# Reshaping a minibinder against 4a-hydroxytetrahydrobiopterin dehydratase

The starting design is a 93-residue helical minibinder that lies against a largely helical face of 4a-hydroxytetrahydrobiopterin dehydratase from Blepharisma stoltei.

Target sequence: MQINQYGLSIIKMLRKFASQVSLNQLKELKSLLPSWSVSHDSSELRKTFYFNNSQEAWDFVETVGKIAAKNQCPPAWSLSHNSVAIKFPPESKQELTNGQVWLASFMDKAGAHIKQDESMAD

Starting binder: DKEELKKLLKILKKLIEEEEKVLNEPPSDEIDEKLIKISKILMQIIVELEKEVEDDDPEIREIYEEVLRAFRKFFDKLNDRILERIEEEKKKQ

Predicted starting complex, target first:
Amino acid sequence: MQINQYGLSIIKMLRKFASQVSLNQLKELKSLLPSWSVSHDSSELRKTFYFNNSQEAWDFVETVGKIAAKNQCPPAWSLSHNSVAIKFPPESKQELTNGQVWLASFMDKAGAHIKQDESMAD
Amino acid sequence: DKEELKKLLKILKKLIEEEEKVLNEPPSDEIDEKLIKISKILMQIIVELEKEVEDDDPEIREIYEEVLRAFRKFFDKLNDRILERIEEEKKKQ
Repeated sequence: MQINQYGLSIIKMLRKFASQVSLNQLKELKSLLPSWSVSHDSSELRKTFYFNNSQEAWDFVETVGKIAAKNQCPPAWSLSHNSVAIKFPPESKQELTNGQVWLASFMDKAGAHIKQDESMAD
Repeated sequence: DKEELKKLLKILKKLIEEEEKVLNEPPSDEIDEKLIKISKILMQIIVELEKEVEDDDPEIREIYEEVLRAFRKFFDKLNDRILERIEEEKKKQ
């Protein structure tokens, strides 16, 4: 029995992709990251997280920073009072990586968790 | 060719479901790091496969949607577990 072209293609994808997401794929990634803004040239992901107070914003940065460092996918970010503005990739002319897309999804969870704890306490 | 694509999509769905079952095991840094790597690879494969699925065959489209739903479920659970681990590490400090 012969391995067909789809079987070879999946194996090749598993072996070939280590870290990079091509610009042609950013539109398809929007379905996985619906709350993130994609730049018009599809080269950047951006989101600003808004919190109830500065402690929540710091908790978010601490939580995300630990996992970003462990996975070598730090964002460009800016903390301003109660908000955290995020940009991927962190530098111009870099390609967006699979780790950065994963981290964006994790940030959505971390942000919701931090705000949910505050809401439940009320 | 369409039959082989259906088989590959079903295999991919099963692989995702098996990776999701690993999340029922006690967490460890080693396991979670591997699951993060696997999730990145799976995400890329799923995005690339959307091009192959855009034909007019509704059965193939339906199987692809099942794969996407299985991946979103796995991805959500993985991220929840990683967040729990970070919160546990905070309590130790």

The binder's second helix rests on target L14, E28, N98 and W102, among others, while its third runs past L32, F106 and K109 toward T63. All structures and outcomes here come from computation, not measurement. Each design is compared with the parent sequence, meaning the best so far.

## E to D at position 50 and L to M at position 83

Binder E50 sits against the like-charged target E28, and binder L83 lies on target F106, K109, A110 and H113. With both changed, predicted binding is about the same, and the parent stays. In a shifted pose, D50 meets target L26 and K27 but remains near E28, while M83 trades K109 for T63. The likely charge repulsion persists.

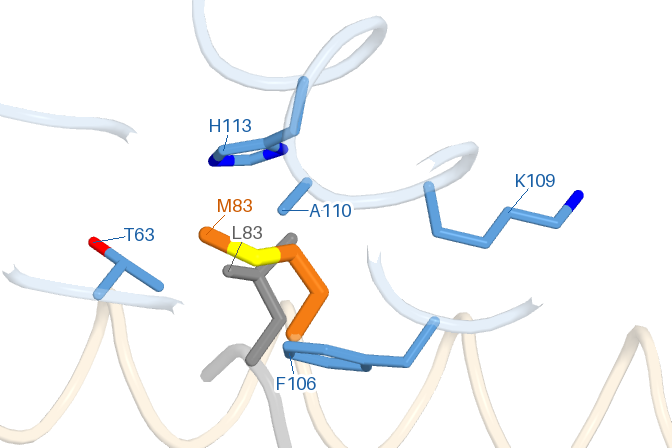
L to M at position 83 beside target T63, F106, K109, A110 and H113, with the old side chain gray, the new one orange and target residues blue. Throughout, dashed lines are the polar contacts of just the one model drawn; the text counts only contacts that most of the models share.

## K to Y at position 90

Binder K90 hydrogen-bonds to target T63. Tyrosine here is predicted to impair binding and is dropped. The complex cannot be placed reliably, but a flexible cation may suit this spot near the acidic target D59 and E62.

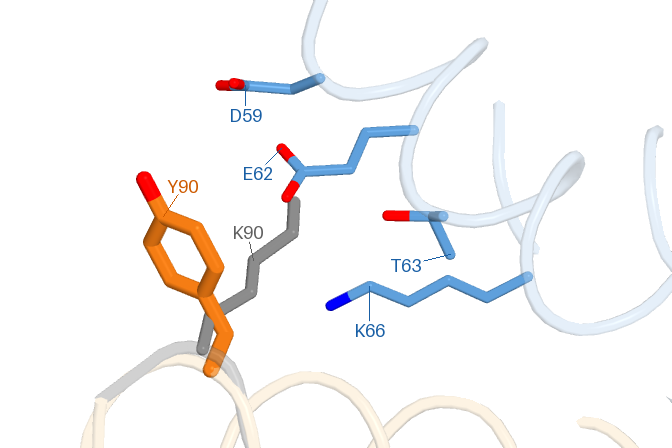
K to Y at position 90, with target D59, E62, T63 and K66.

## E to Y at position 89

Binder E89 has no lasting contact with the target. The modelled interaction gets weaker with tyrosine, so glutamate stays. The pose is uncertain, and contacts offer no explanation.

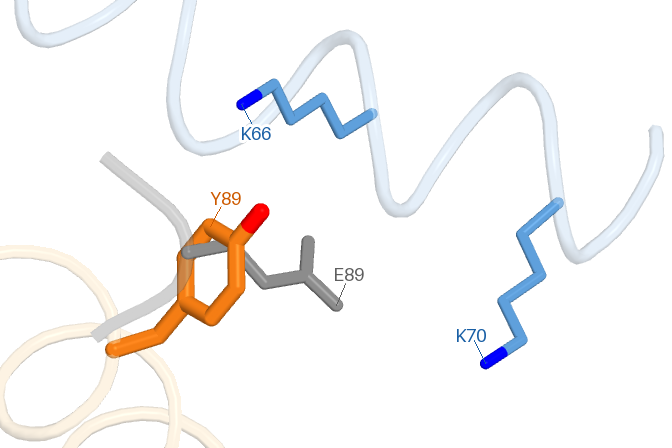
E to Y at position 89, with target K66 and K70.

## L to I at position 83

This change branches the binder side chain lying on target F106, K109, A110 and H113 closer to the backbone. Predicted binding holds level, and leucine is retained. I83 keeps those partners, suggesting that the patch tolerates similar hydrophobic shapes. Elsewhere, binder N79 loses its hydrogen bonds, and a salt bridge to target K109 gives way to one with E62.

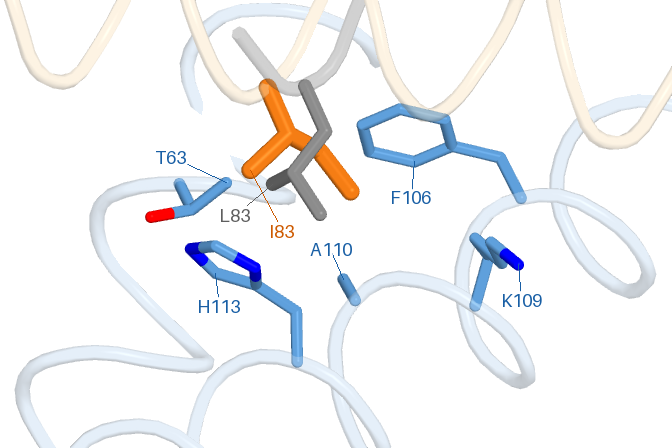
L to I at position 83, with target T63, F106, K109, A110 and H113.

## D to L at position 1, I to F at position 36 and Q to D at position 93

Binder D1 makes no regular target contact, I36 rests on target W102, and Q93 grazes target K66. This design is expected to be a weaker binder and is set aside. No dependable pose emerges. Phenylalanine might crowd W102, though the terminal changes could also be responsible.

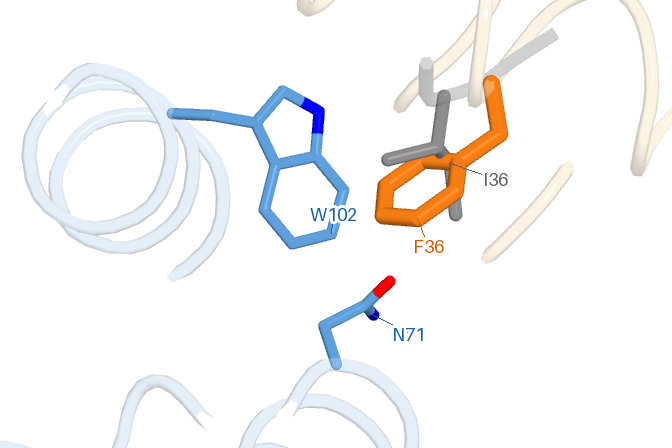
I to F at position 36, with target N71 and W102.

## E to F at position 4 and K to N at position 90

Binder E4 has no persistent target partner, whereas K90 bonds to target T63. Together the changes are predicted to impair binding, and neither is kept. The placement is uncertain. Like tyrosine, asparagine removes the charge at position 90, but F4 may contribute too.

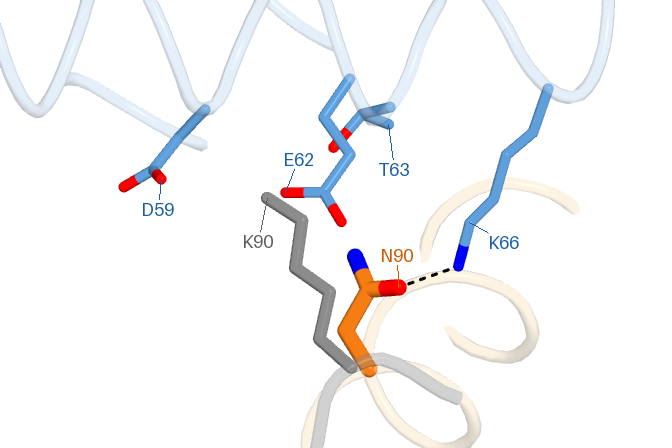
K to N at position 90, with target D59, E62, T63 and K66.

## K to T at position 40 and R to L at position 72

Binder K40 lies across target N98, G99 and W102, and binder R72 hydrogen-bonds to the backbone of target S31. The modelled interaction gets stronger, making this the parent sequence. T40 touches only N98, while L72 settles on target L32. Pairing leucines plausibly helps, as might shedding charges that are costly to bury, but the effects cannot be separated.

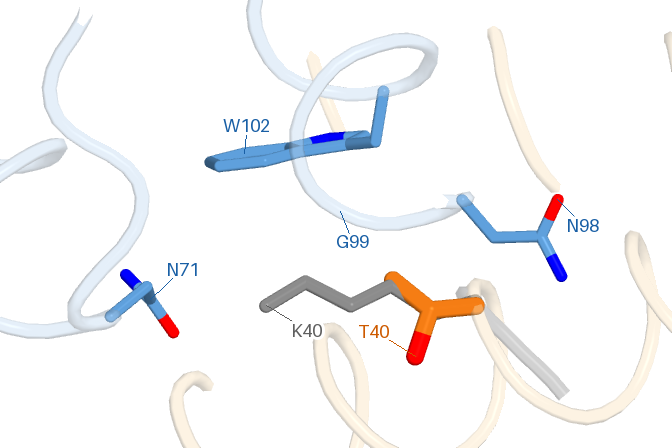
K to T at position 40, with target N71, N98, G99 and W102.

## F to M at position 75

Binder F75 spans target L32, W102 and S105. Methionine is predicted to improve binding greatly and is carried forward. M75 retains only W102, and binder V47 loses target L29, so added contact cannot explain the gain. Perhaps a slimmer, flexible chain fits beside the tryptophan more easily than a rigid ring.

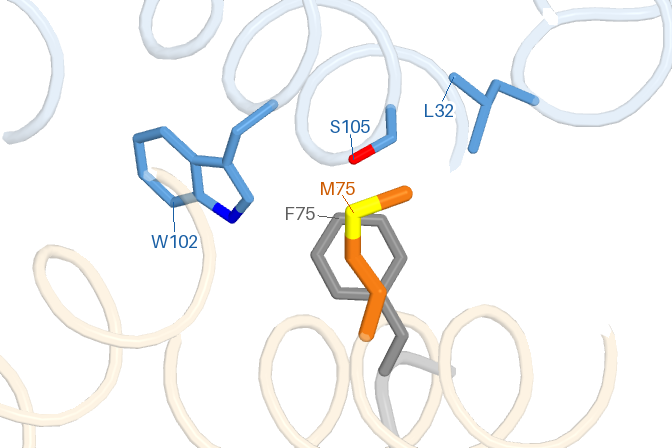
F to M at position 75, with target L32, W102 and S105.

## K to Y at position 51 and L to F at position 78

Binder K51 rests on target Q25, and binder L78 just brushes target W102. The design is expected to be a much weaker binder and is discarded. Y51 finds no stable partner, and F78 still only brushes W102. Either ring may be awkward to accommodate, though the contacts hardly account for so large a loss.

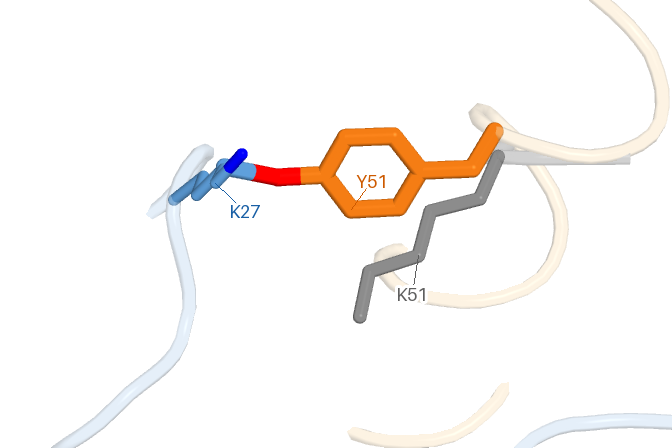
K to Y at position 51 near target K27, with the old binder laid onto the new pose.

## I to E at position 11

Binder I11, in the first helix, sits against target I10. With glutamate, the modelled interaction gets weaker, so the parent stands. E11 loses that contact, probably because a carboxylate is a poor partner for a hydrocarbon surface.

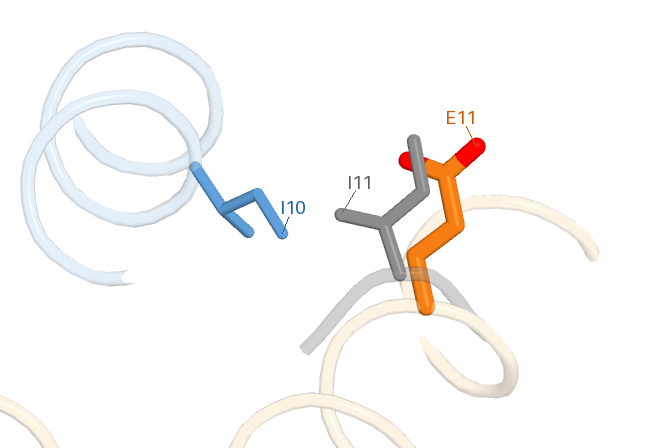
I to E at position 11, with target I10.

## I to G at position 45

Binder I45 nestles against target L14. Glycine is predicted to impair binding severely and is not adopted. G45 scarcely reaches L14, although binder K34 picks up target M1. Removing the side chain likely leaves a gap, and glycine may also loosen the helix.

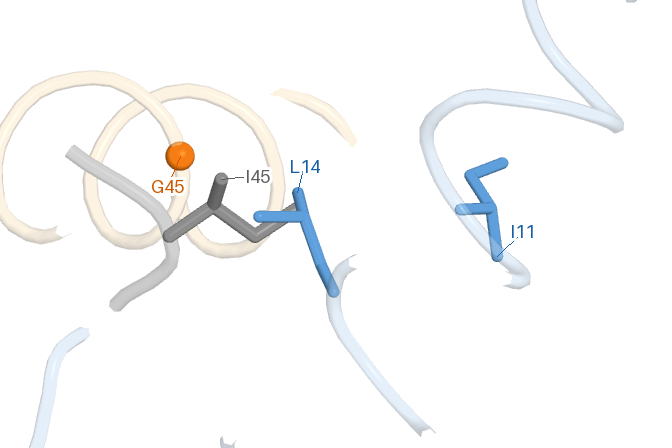
I to G at position 45, with target I11 and L14.

## I to W at position 36, E to Y at position 50 and L to W at position 72

Binder I36 touches target N71 and W102, E50 adjoins target E28, and L72 meets target L32. The modelled interaction gets much weaker, and none of the changes survives. There is no trustworthy pose to inspect. Crowding by the large rings is plausible, but no single one can be blamed.

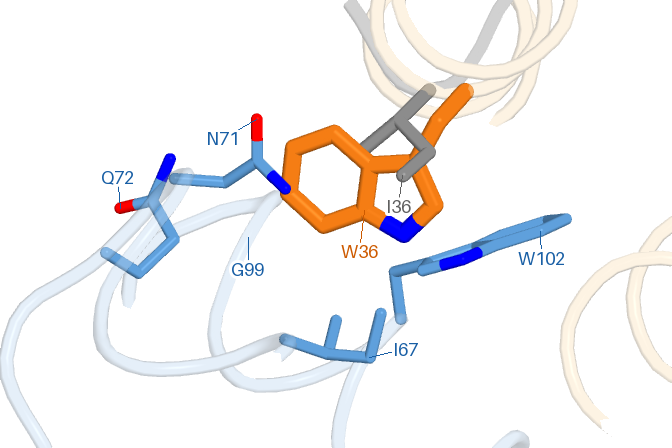
I to W at position 36, with target I67, N71, Q72, G99 and W102.

## M to I at position 43

Binder M43 fits against target N98, V101 and W102. The isoleucine design is expected to be a weaker binder, leaving the parent in place. I43 keeps the same partners, while binder E48 gains target V21 and M75 gains S105. These contacts do not explain the decline.

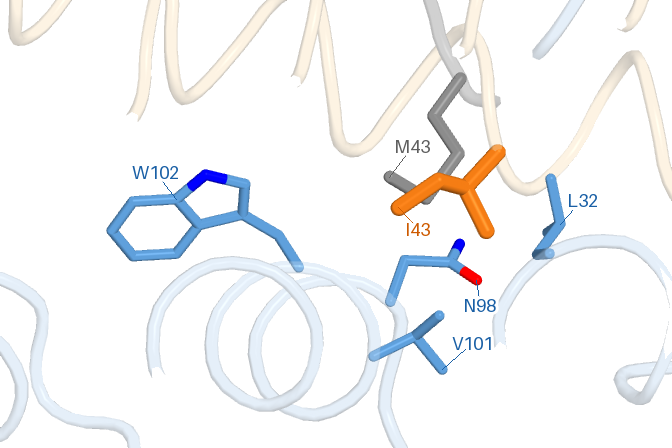
M to I at position 43, with target L32, N98, V101 and W102.

## E to Q at position 33, T to Q at position 40 and E to G at position 50

Binder E33 forms a salt bridge with target K70, T40 touches target N98, and E50 still faces target E28. The combination is predicted to improve binding and becomes the parent sequence. Q33 stays against K70 and hydrogen-bonds to target N71. Q40 bonds to N98 through its own backbone and also to the backbone of target G99, while G50 hardly meets E28. New hydrogen bonds and relief of repulsion could both contribute.

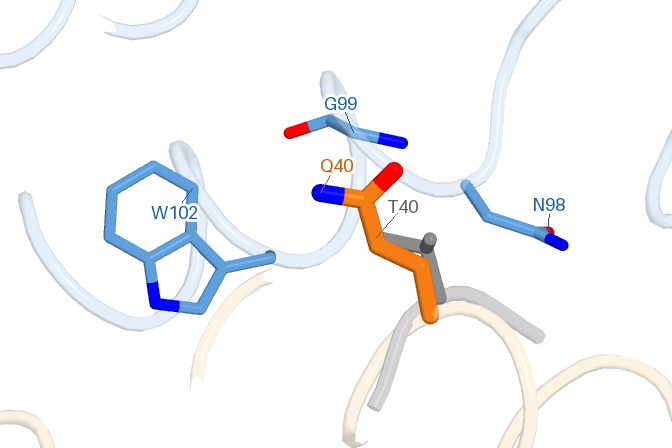
T to Q at position 40, with target N98, G99 and W102.

## K to M at position 34 and F to E at position 71

Binder K34 contacts target M1, and binder F71 covers target L32. This pair is expected to give a far weaker binder and is left behind. The pose moves: M34 reaches target I3, G7 and I11, E71 has no steady partner, and binder M43 loses target N98. Putting charge beside L32 is a plausible cause, though M34 may also pull the binder out of register.

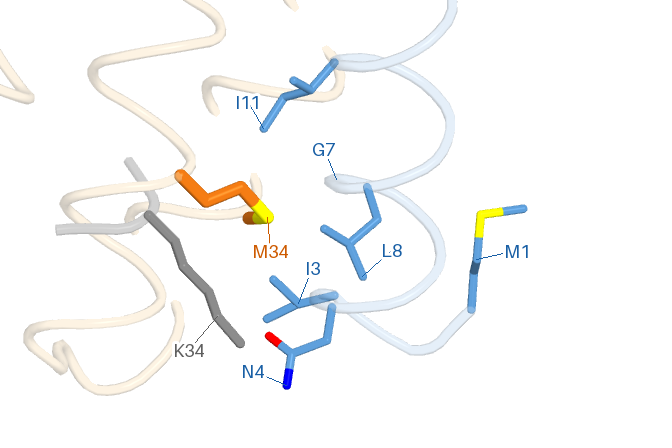
K to M at position 34, with target M1, I3, N4, G7, L8 and I11.

## M to I at position 43 and K to Q at position 51

Binder M43 lies on target N98, V101 and W102, while K51 now only skims target Q20, N24 and Q25. The modelled interaction gets stronger, and both changes are kept. I43 retains its partners. Q51 rests on target L23 and hydrogen-bonds to E28 and the backbone of N24, and binder D55 gains a salt bridge to target K27. Elsewhere, binder Q40 and Y64 lose hydrogen bonds to target N98 and E28, respectively. Since I43 alone was predicted to impair binding, Q51 is the likelier source of the gain, although the parent has changed since then.

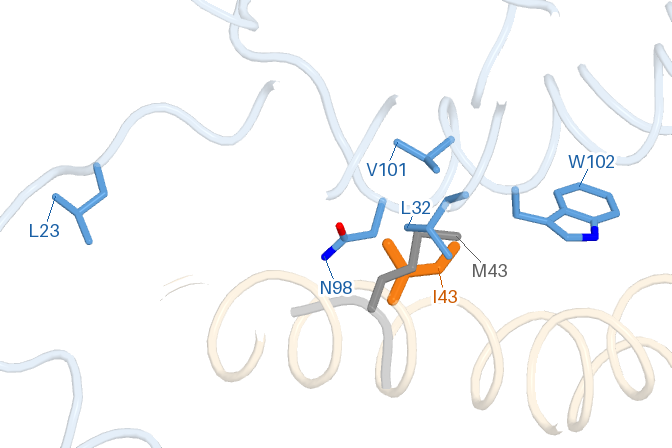
M to I at position 43, with target L23, L32, N98, V101 and W102.

## The resulting design

This last design is the best overall, with a confidently modelled interface and much stronger predicted binding than the start. It carries Q33, Q40, I43, G50, Q51, L72 and M75.

Final binder: DKEELKKLLKILKKLIEEEEKVLNEPPSDEIDQKLIKISQILIQIIVELGQEVEDDDPEIREIYEEVLRAFLKFMDKLNDRILERIEEEKKKQ

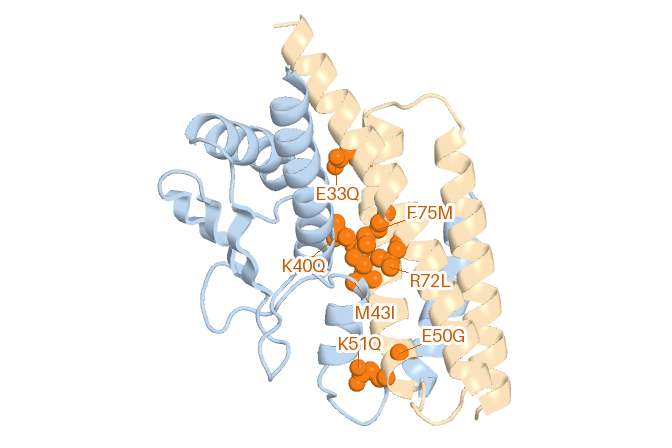
The whole final complex, with the target pale blue, the binder pale orange and side chains that differ from the start as orange spheres.

## What this target wants

The predictions favor hydrophobic side chains at binder positions 11 and 45, against target I10 and L14, and at 71 and 72, against target L32. Near target W102 and S105, they prefer methionine to phenylalanine at 75, with aliphatic residues at 36 and 43. Leucine or isoleucine serves at 83, over target F106.

Around these patches, the favored designs have glutamines at binder 33, 40 and 51 and no acid at 50, although each arrived alongside other changes. They retain binder D29 against target K70, D76 and D80 against K109, N79 bonded to W102 and S105, and K90 at T63.

The predictions discourage charging or stripping the hydrophobic contacts and replacing binder K90. Every design that introduced an aromatic ring also had weaker predicted binding, though often with other changes present.